Interviewer: The target is a DUF4286 domain-containing protein from Bacteroidota: MIVFNNTIKIDPFIEEAWLQWLIQEHIPEIMALGLFTEWKMFRLLEQDDTEGMTFVIQYFAPSLENYYQFTEEFAPALQRRSFDKWGDRFIAFRTIMEVVH

The starting antibody Fv, numbered sequentially along each chain, is: VH: QVQLVQSGAEVKKPGASVKVSCKASGYTFTDGGMHWVRQAPGQGLEWMGRILLRGGFTKYAPRLQDRVTMTRDTSTSTVYMELSSLRSEDTAVYYCARAYSYDYDKGFGFDYWGQGTTVTVSS VL: DVVMTQSPLSLPVTLGQPASISCKSSQSLSPTARKLLTNWFQQRPGQSPRRLIYKLSNRDSGVPDRFSGSGSGTDFTLKISRVEAEDVGVYYCMQSLKLLPTFGQGTRLEIK

Co-folded model of the target and the binder:
């Protein structure tokens, strides 16, 4: 099981609209590709939130092939759409992980 | 600007192999996947498989997976499809098609197709 | 496995008349997946396939506005409001379930 992990620090002025868009539009579009089987969302605790809160969105793929198909065929368009909508009002850090337990 | 140019027509005997090339230009070659679709005379379109061009990962149609191999050469921006143990029913036009979009509003799917390569298998 | 079933398989049409091509999926997709993954292709005689409709209802670049796509549930429709001579060819629907592309059988449009 592969986890596509997205850590995002979001400008507080756009936080509510971004969360609504994320849950109602962006996550459903990613899940609709059929490459991921579930998603989870977290808020990081014990952070300096004065310049915005930090969220983590995880997408679970059954294989590395599913993840690479996402990154090679779909991710550029989806990430560009996110940037066109929100600009640089967020900082994103992406990691890929394997479930080991 | 985006172009997919395929190799020329081939005539083969049963039991031989064929290797068709598809050269891409006008975009970043490793951005996405290349699919192969064939069409027998008077028949519909049959998806054969695809290769992801950065990682080289392949996925093949179950009917063909024991006879088809797809590879790429990033230095020449070229994808290859090889079909072995040819039979008369493999006589078809073979197309490469790009499955990639940098613009969400232009969708996902086969936005550019090669010109097709006719493969004739005859005894 | 997903099966895409087109009807009619042969469609003779008088010039200037409307045409309608139906496509049914054996498996339902979510509304979002249906929008993202449903395409129509046109293949004129002797030519490669050309994308006509993407994302269920959007015309690709250079496609005349007489072409329209729609659908809900498992039922999808391509309409041509006024058939012209250049529209002769075979039309294919396609859906990608688990990103495995599946084509319909094709509908041959001819001028009668």
């Amino acid at each position: 099981m592969i986890v596509f992990n997205n850590t995002i620090k979001i400008d507080p002025f756009i936080e509510e609209a971004w969360l609504q868009w994320l849950i109602q539009e962006h996550i459903p579009e990613i899940m609709a590709l059929g490459l991921f089987t579930e998603w989870k969302m977290f808020r990081l605790l014990e952070q300096d939130d004065t310049e915005g809160m930090t969220f983590v969105i995880q997408y679970f793929a059954p294989s590395l092939e599913n993840y690479y198909q996402f990154t090679e065929e779909f991710a550029p368009a989806l990430q560009r759409r996110s940037f066109d909508k929100w600009g640089d009002r967020f900082i994103a850090f992406r990691t890929i992980m394997e479930v080991v337990h | 600007q985006v172009q997919l140019v395929q190799s020329g027509a081939e005539v083969k005997k049963p039991g031989a192999s064929v290797k068709v090339s598809c050269k891409a230009s006008g975009y970043t070659f490793t951005d996405g996947g290349m699919h192969w679709v064939r069409q027998a005379p008077g028949q519909g379109l049959e998806w054969m498989g695809r290769i992801l061009l950065r990682g080289g990962f392949t996925k093949y149609a179950p009917r063909l997976q024991d006879r088809v191999t797809m590879t790429r050469d990033t230095s020449t921006s070229t994808v290859y499809m090889e079909l072995s143990s040819l039979r008369s029913e493999d006589t078809a036009v073979y197309y490469c098609a790009r499955a990639y979009s940098y613009d969400y509003d232009k969708g996902f799917g086969f936005d550019y197709w090669g010109q097709g390569t006719t493969v004739t298998v005859s005894s | 496995d997903v099966v895409m079933t087109q009807s009619p398989l042969s469609l003779p049409v008088t010039l200037g008349q409307p045409a309608s091509i139906s496509c049914k999926s054996s498996q339902s997709l979510s509304p979002t997946a249906r929008k993202l993954l449903t395409n129509w292709f046109q293949q004129r005689p002797g030519q490669s396939p050309r994308r006509l409709i993407y994302k269920l209802s959007n015309r690709d670049s250079g496609v005349p506005d007489r072409f329209s796509g729609s659908g809900s549930g498992t039922d999808f429709t391509l309409k041509i409001s006024r058939v012209e001579a250049e529209d002769v060819g075979v039309y294919y629907c396609m859906q990608s379930l688990k990103l495995l592309p599946t084509f319909g059988q094709g509908t041959r449009l001819e001028i009668k």

Designer: All the structures and binding effects discussed here are computed, not measured.

Interviewer: What does S to W at light-chain position 30 do to predicted affinity?

Designer: It reduces it sharply against the starting design, which stays as our reference, the best design so far. The serine, in CDR-L1, only grazes target A32. With tryptophan, the antibody has no reliably predicted pose, so there are no new contacts to inspect. The large ring may simply not fit beside this target helix.

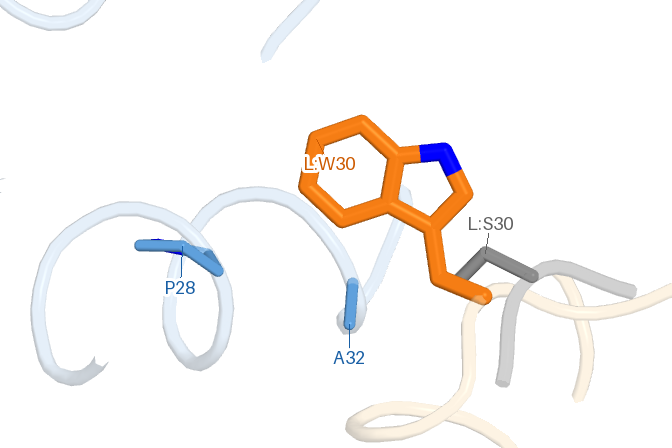
Light-chain S to W at position 30 near target P28 and A32, with the old side chain gray, the new one orange and target residues blue. In every panel, a dashed line is a polar contact in that particular model; some don't hold up in repeat predictions, and the text doesn't count them.

Interviewer: Does A to N at light-chain position 33 disrupt association with the target?

Designer: Yes, the predicted disruption is severe. This CDR-L1 alanine rests against target A32, and the asparagine mutant cannot be placed on the target with confidence. A contact between alanines probably leaves little room for an amide and offers little to satisfy its hydrogen bonding.

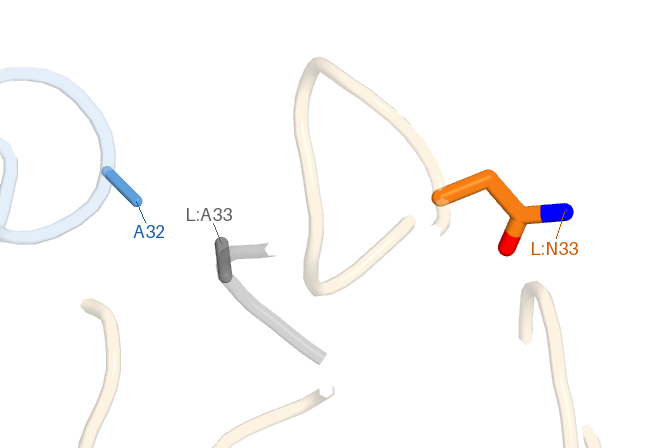
Light-chain A to N at position 33, overlaid on the reference pose beside target A32.

Interviewer: Should L to V at heavy-chain position 53 be avoided?

Designer: Not necessarily; it is predicted to be neutral, and the reference keeps leucine. Either residue at this CDR-H2 position hydrogen bonds to target E72 through its backbone, which may be why shortening the side chain matters so little.

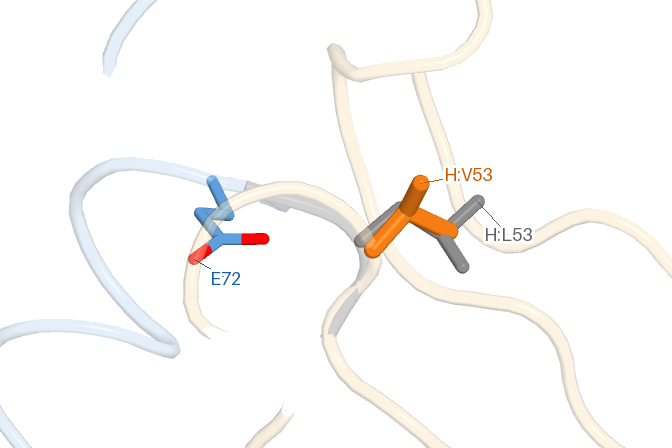
Heavy-chain L to V at position 53, with target E72.

Interviewer: True or false: G to M at heavy-chain position 33 strengthens binding.

Designer: False; modelled binding gets far weaker. The glycine, in CDR-H1, makes a backbone hydrogen bond to target E73, whereas methionine leaves the pose uncertain. Having no side chain plausibly lets the loop sit close to that glutamate.

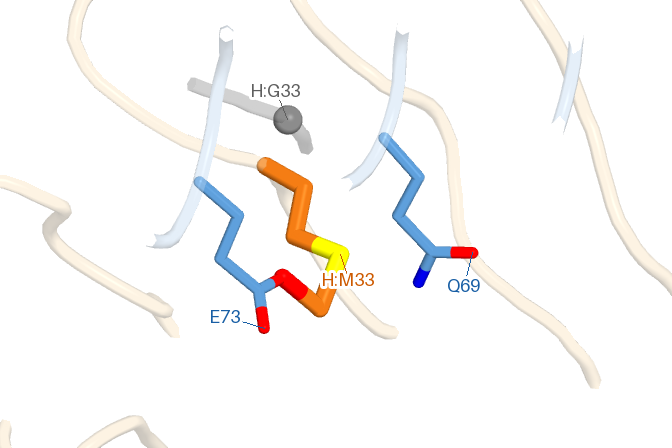
Heavy-chain G to M at position 33, with target Q69 and E73.

Interviewer: How does the mutant with Y to G at heavy-chain position 100 rank against the reference?

Designer: Level with it in predicted binding, so tyrosine stays. The CDR-H3 ring lies against target P76, while glycine only brushes target E73. Heavy-chain F108 also loses its packing with target F74 and A77. However, heavy-chain Y102 gains a backbone hydrogen bond to target R80, and light-chain L36 picks up target L33 and F74. The gains may offset the losses.

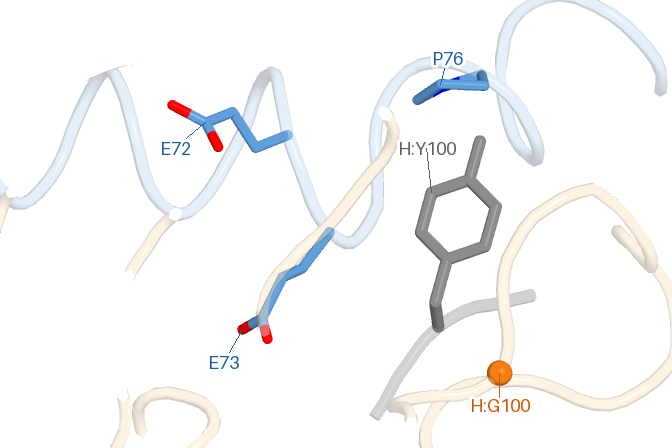
Heavy-chain Y to G at position 100, with target E72, E73 and P76.

Interviewer: What happens to affinity with A to L at light-chain position 33?

Designer: It is predicted to fall steeply. Alanine's fit against target A32 gives way to a complex with no dependable pose. Since nonpolar leucine and polar asparagine both fare badly here, size looks a likelier problem than polarity.

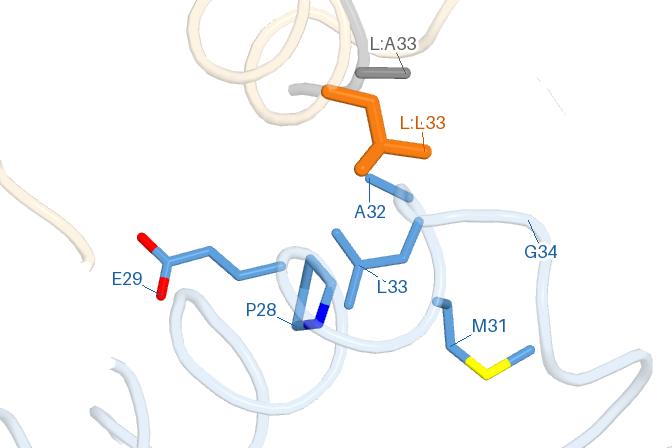
Light-chain A to L at position 33, overlaid on the reference pose near target E29, A32 and L33.

Interviewer: Does A to Y at heavy-chain position 99 disrupt the association?

Designer: No, it promotes association in the predictions, and this mutant becomes the reference. Alanine, at the start of CDR-H3, hardly reaches target E73. Tyrosine packs against both E73 and F74 of the target. Its ring seems to fill spare room, offering a broad surface to the glutamate's carbon chain and the neighbouring aromatic residue.

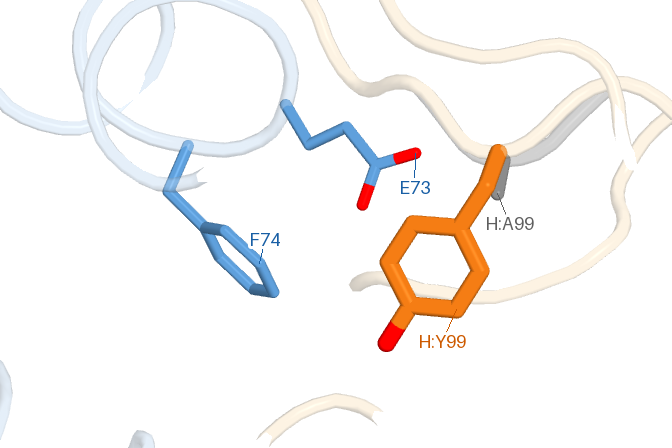
Heavy-chain A to Y at position 99, with target E73 and F74.

Interviewer: Is G to S at heavy-chain position 55 a swap to avoid?

Designer: No, it boosts predicted binding and joins heavy-chain Y99 in the reference. Glycine here in CDR-H2 offers just a backbone hydrogen bond to target E72. Serine keeps that, adds a side-chain hydrogen bond to the same glutamate and nestles against target Y68. A hydroxyl is a good donor for a carboxylate, which probably contributes to the gain.

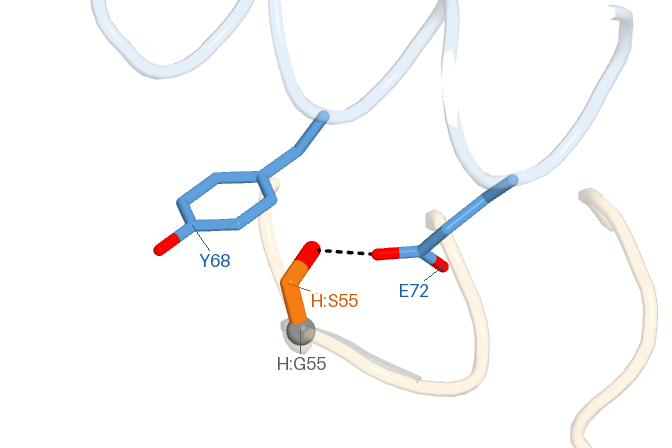
Heavy-chain G to S at position 55, with target Y68 and E72.

Interviewer: True or false: H to I at heavy-chain position 35 strengthens binding.

Designer: False; computed binding is much weaker. The CDR-H1 histidine hydrogen bonds to target E73, while isoleucine, whose side chain cannot do that, makes no lasting contact. Heavy-chain G32 and L53 also lose their backbone bonds to target E72, and heavy-chain L52 comes away from target Y68. The histidine appears to help seat both loops.

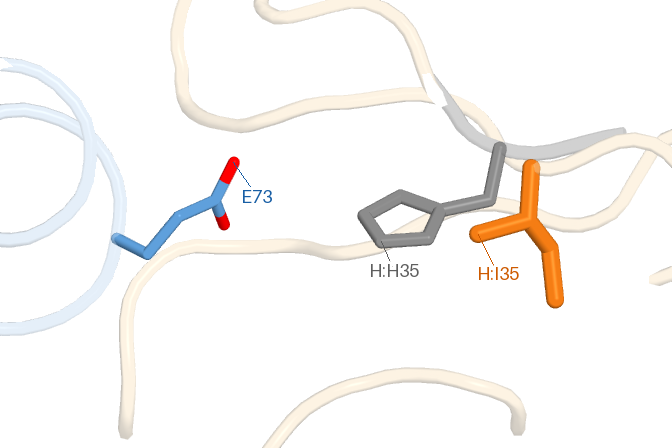
Heavy-chain H to I at position 35, with target E73.

Interviewer: Where does L to V at heavy-chain position 52 rank?

Designer: Far below the reference in predicted binding. This CDR-H2 leucine spans target Y68, Q69, E72 and E73, but valine reaches only E72 and E73. Although heavy-chain S101 gains packing with target E73, heavy-chain Y100 leaves target P76 and light-chain L36 leaves target E29. Leucine's extra length seems necessary to cover adjacent turns of the helix.

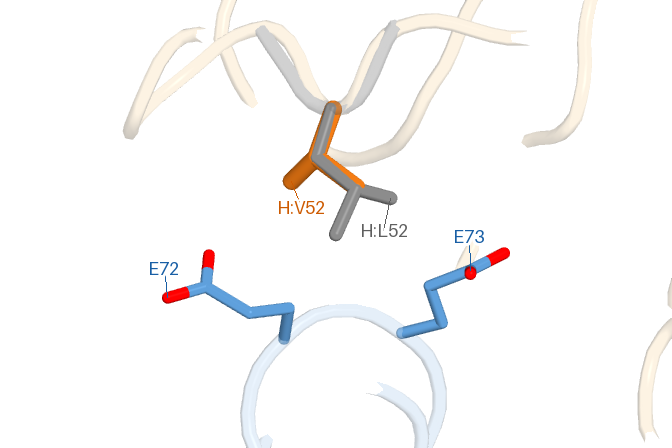
Heavy-chain L to V at position 52, with the reference overlaid on the mutant's pose beside target E72 and E73.

Interviewer: What does Y to S at heavy-chain position 102 do to affinity?

Designer: It leaves predicted affinity about the same, and the swap is not kept. In the current reference this CDR-H3 tyrosine only skims target P76, A77 and R80, and serine does likewise. The ring apparently contributes little in this setting.

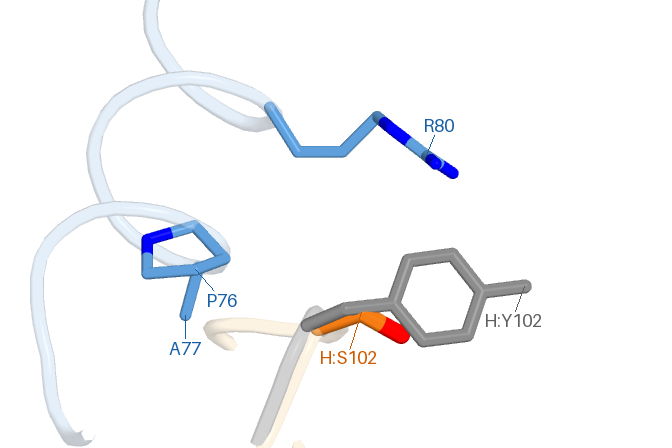
Heavy-chain Y to S at position 102, with target P76, A77 and R80.

Interviewer: Does Y to M at heavy-chain position 100 disrupt association?

Designer: No, modelled association is essentially unaffected, and the reference stands. Methionine takes over tyrosine's packing against target P76, though light-chain L36 loses its contact with target E29. With glycine also tolerated earlier, this position does not seem to need an aromatic ring.

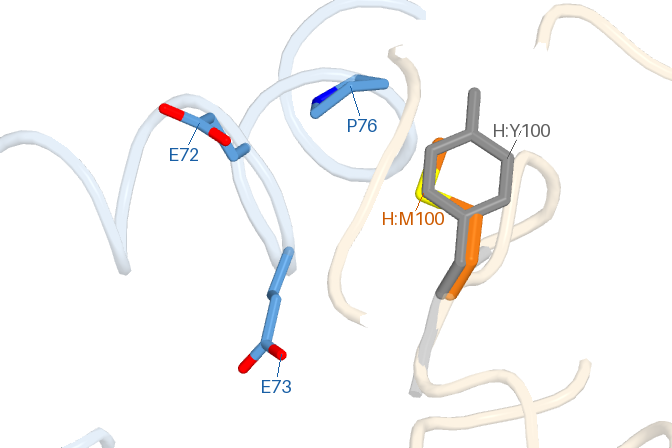
Heavy-chain Y to M at position 100, with target E72, E73 and P76.

Interviewer: True or false: G to Y at heavy-chain position 32 strengthens binding.

Designer: False; binding is expected to weaken greatly. The backbone of this CDR-H1 glycine hydrogen bonds to the backbone of target E72. Tyrosine loses that bond and scarcely meets E72, and heavy-chain Y100 parts from target P76. Glycine may allow a close approach or a loop shape that a bulky residue cannot.

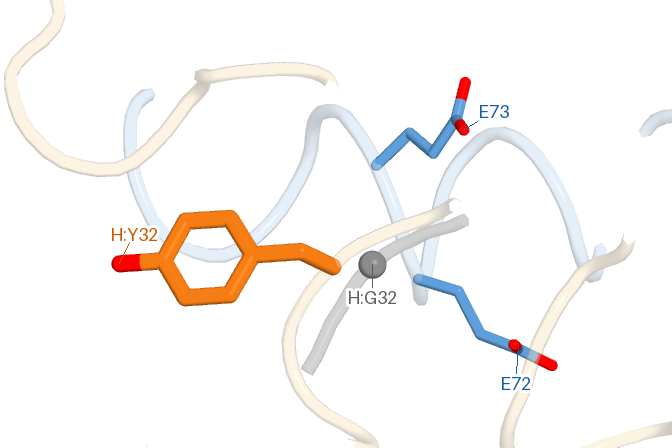
Heavy-chain G to Y at position 32, with target E72 and E73.

Interviewer: How does S to H at heavy-chain position 55 compare with the reference?

Designer: Level in predicted binding, so serine stays. Histidine reproduces the packing against target Y68 and the backbone and side-chain hydrogen bonds to target E72. That suggests the ability to donate a hydrogen bond matters more here than exact size.

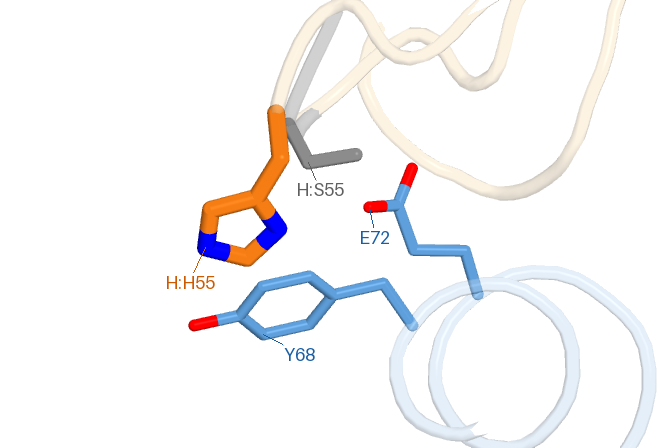
Heavy-chain S to H at position 55, with target Y68 and E72.

Interviewer: How does S to N at heavy-chain position 101 affect affinity?

Designer: It reduces predicted affinity. In the reference, this CDR-H3 serine shares a backbone-to-backbone hydrogen bond with target A77, whereas asparagine retains only a glancing contact there. The larger side chain may nudge the main chain out of position, so even a backbone contact can depend on which residue carries it.

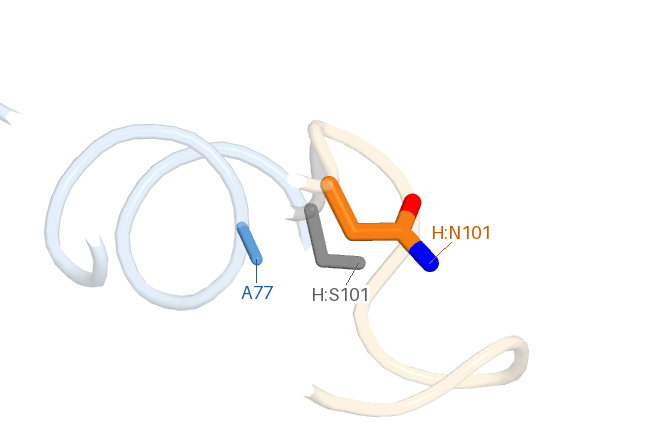
Heavy-chain S to N at position 101, with target A77.

Interviewer: Does L to V at light-chain position 36 disrupt association?

Designer: Yes, badly, according to the prediction. The CDR-L1 leucine leans on target E29, while valine has no consistent target contact. In the heavy chain, G32 and H35 lose their hydrogen bonds to target E72 and E73 respectively, and Y100 loses target P76. New packing of heavy-chain S101 with target E73 and P76, and heavy-chain Y102 with P76, does not compensate. Leucine's reach may help orient the whole Fv.

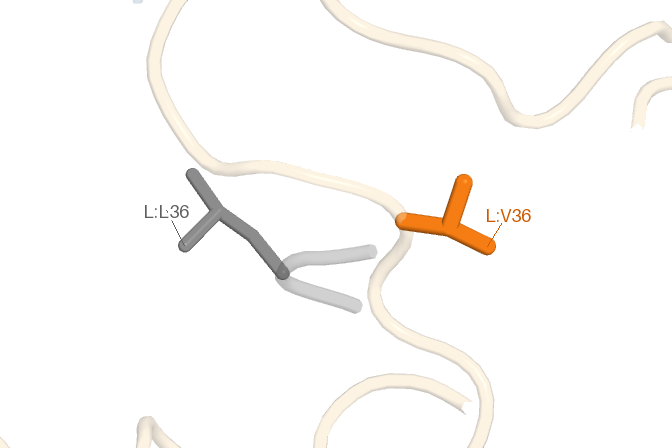
Light-chain L to V at position 36, with the reference overlaid on the mutant's pose and no target residue near enough to draw.

Interviewer: Should L to G at light-chain position 99 be avoided?

Designer: No, it improves computed binding, and the reference takes it on. The CDR-L3 leucine packs against target L35 and Q69. Glycine gives up that packing and makes a backbone hydrogen bond to Q69. Removing the side chain plausibly lets the loop settle where its backbone can pair with the glutamine's amide.

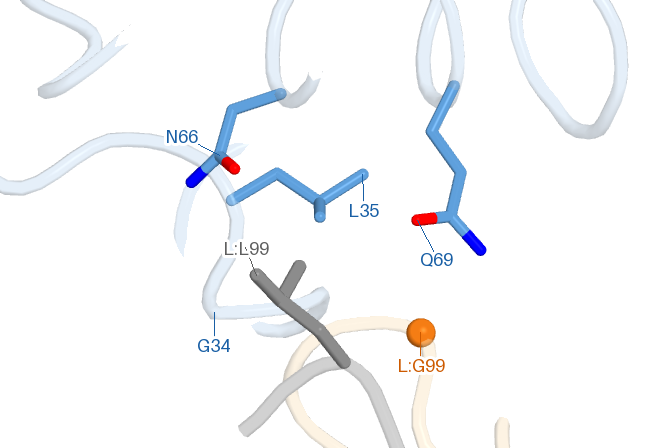
Light-chain L to G at position 99, with target G34, L35, N66 and Q69.

Interviewer: True or false: G to L at heavy-chain position 33 strengthens binding.

Designer: False; predicted binding is far weaker. In this reference the glycine only lightly touches target E73. Leucine packs against it, and new hydrogen bonds reach the target backbone, from heavy-chain Y99 to E73 and from heavy-chain S101 to E72 and E73. Yet heavy-chain G32 loses its bond to target E72, while heavy-chain H35 and L52 lose their hold on target E73. As with methionine, added bulk probably disturbs the close fit.

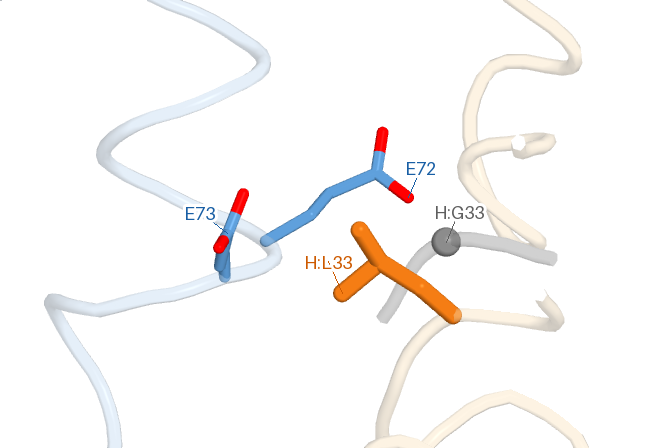
Heavy-chain G to L at position 33, with target E72 and E73.

Interviewer: Which design comes out best overall?

Designer: The one combining A to Y at heavy-chain position 99, G to S at heavy-chain position 55 and L to G at light-chain position 99. It is predicted to bind far better than the start, with a confidently modelled interface. Its sequence is: VH: QVQLVQSGAEVKKPGASVKVSCKASGYTFTDGGMHWVRQAPGQGLEWMGRILLRSGFTKYAPRLQDRVTMTRDTSTSTVYMELSSLRSEDTAVYYCARYYSYDYDKGFGFDYWGQGTTVTVSS VL: DVVMTQSPLSLPVTLGQPASISCKSSQSLSPTARKLLTNWFQQRPGQSPRRLIYKLSNRDSGVPDRFSGSGSGTDFTLKISRVEAEDVGVYYCMQSLKGLPTFGQGTRLEIK

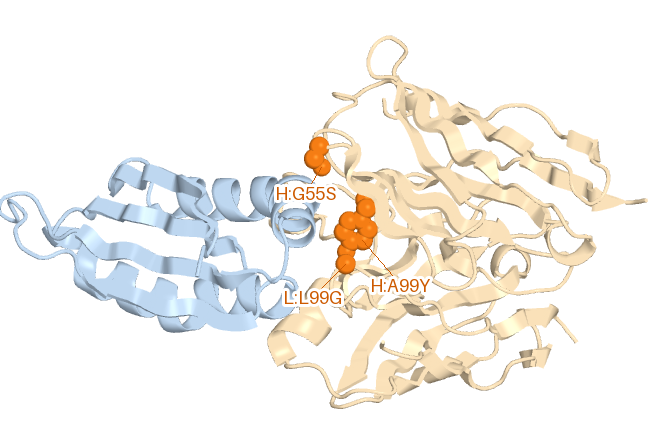
The whole final complex, with the target pale blue, the binder pale orange and side chains that differ from the start as orange spheres.

Interviewer: What does this target want from a binder?

Designer: The predictions favor a close fit around target Y68, Q69, E72, E73 and F74. On the heavy chain, that means glycines at 32 and 33, histidine at 35 to bond with target E73, and leucine's reach at 52. They also favor a hydrogen-bond donor such as serine or histidine at 55, tyrosine's broad ring at 99, and serine over asparagine at 101. Heavy-chain positions 53, 100 and 102 tolerate the swaps tried.

On the light chain, they favor a small alanine at 33 against target A32, leucine at 36 reaching target E29, and glycine at 99 presenting its backbone to target Q69.

In the final model, heavy-chain R50 also forms a salt bridge with target E65, and heavy-chain F57, Y104 and F108 supply aromatic packing, though no mutant tests their importance. The predictions argue most strongly against adding bulk at heavy-chain 32 and 33 or light-chain 30 and 33, shortening the leucines at heavy-chain 52 and light-chain 36, and giving up the hydrogen bond from heavy-chain H35.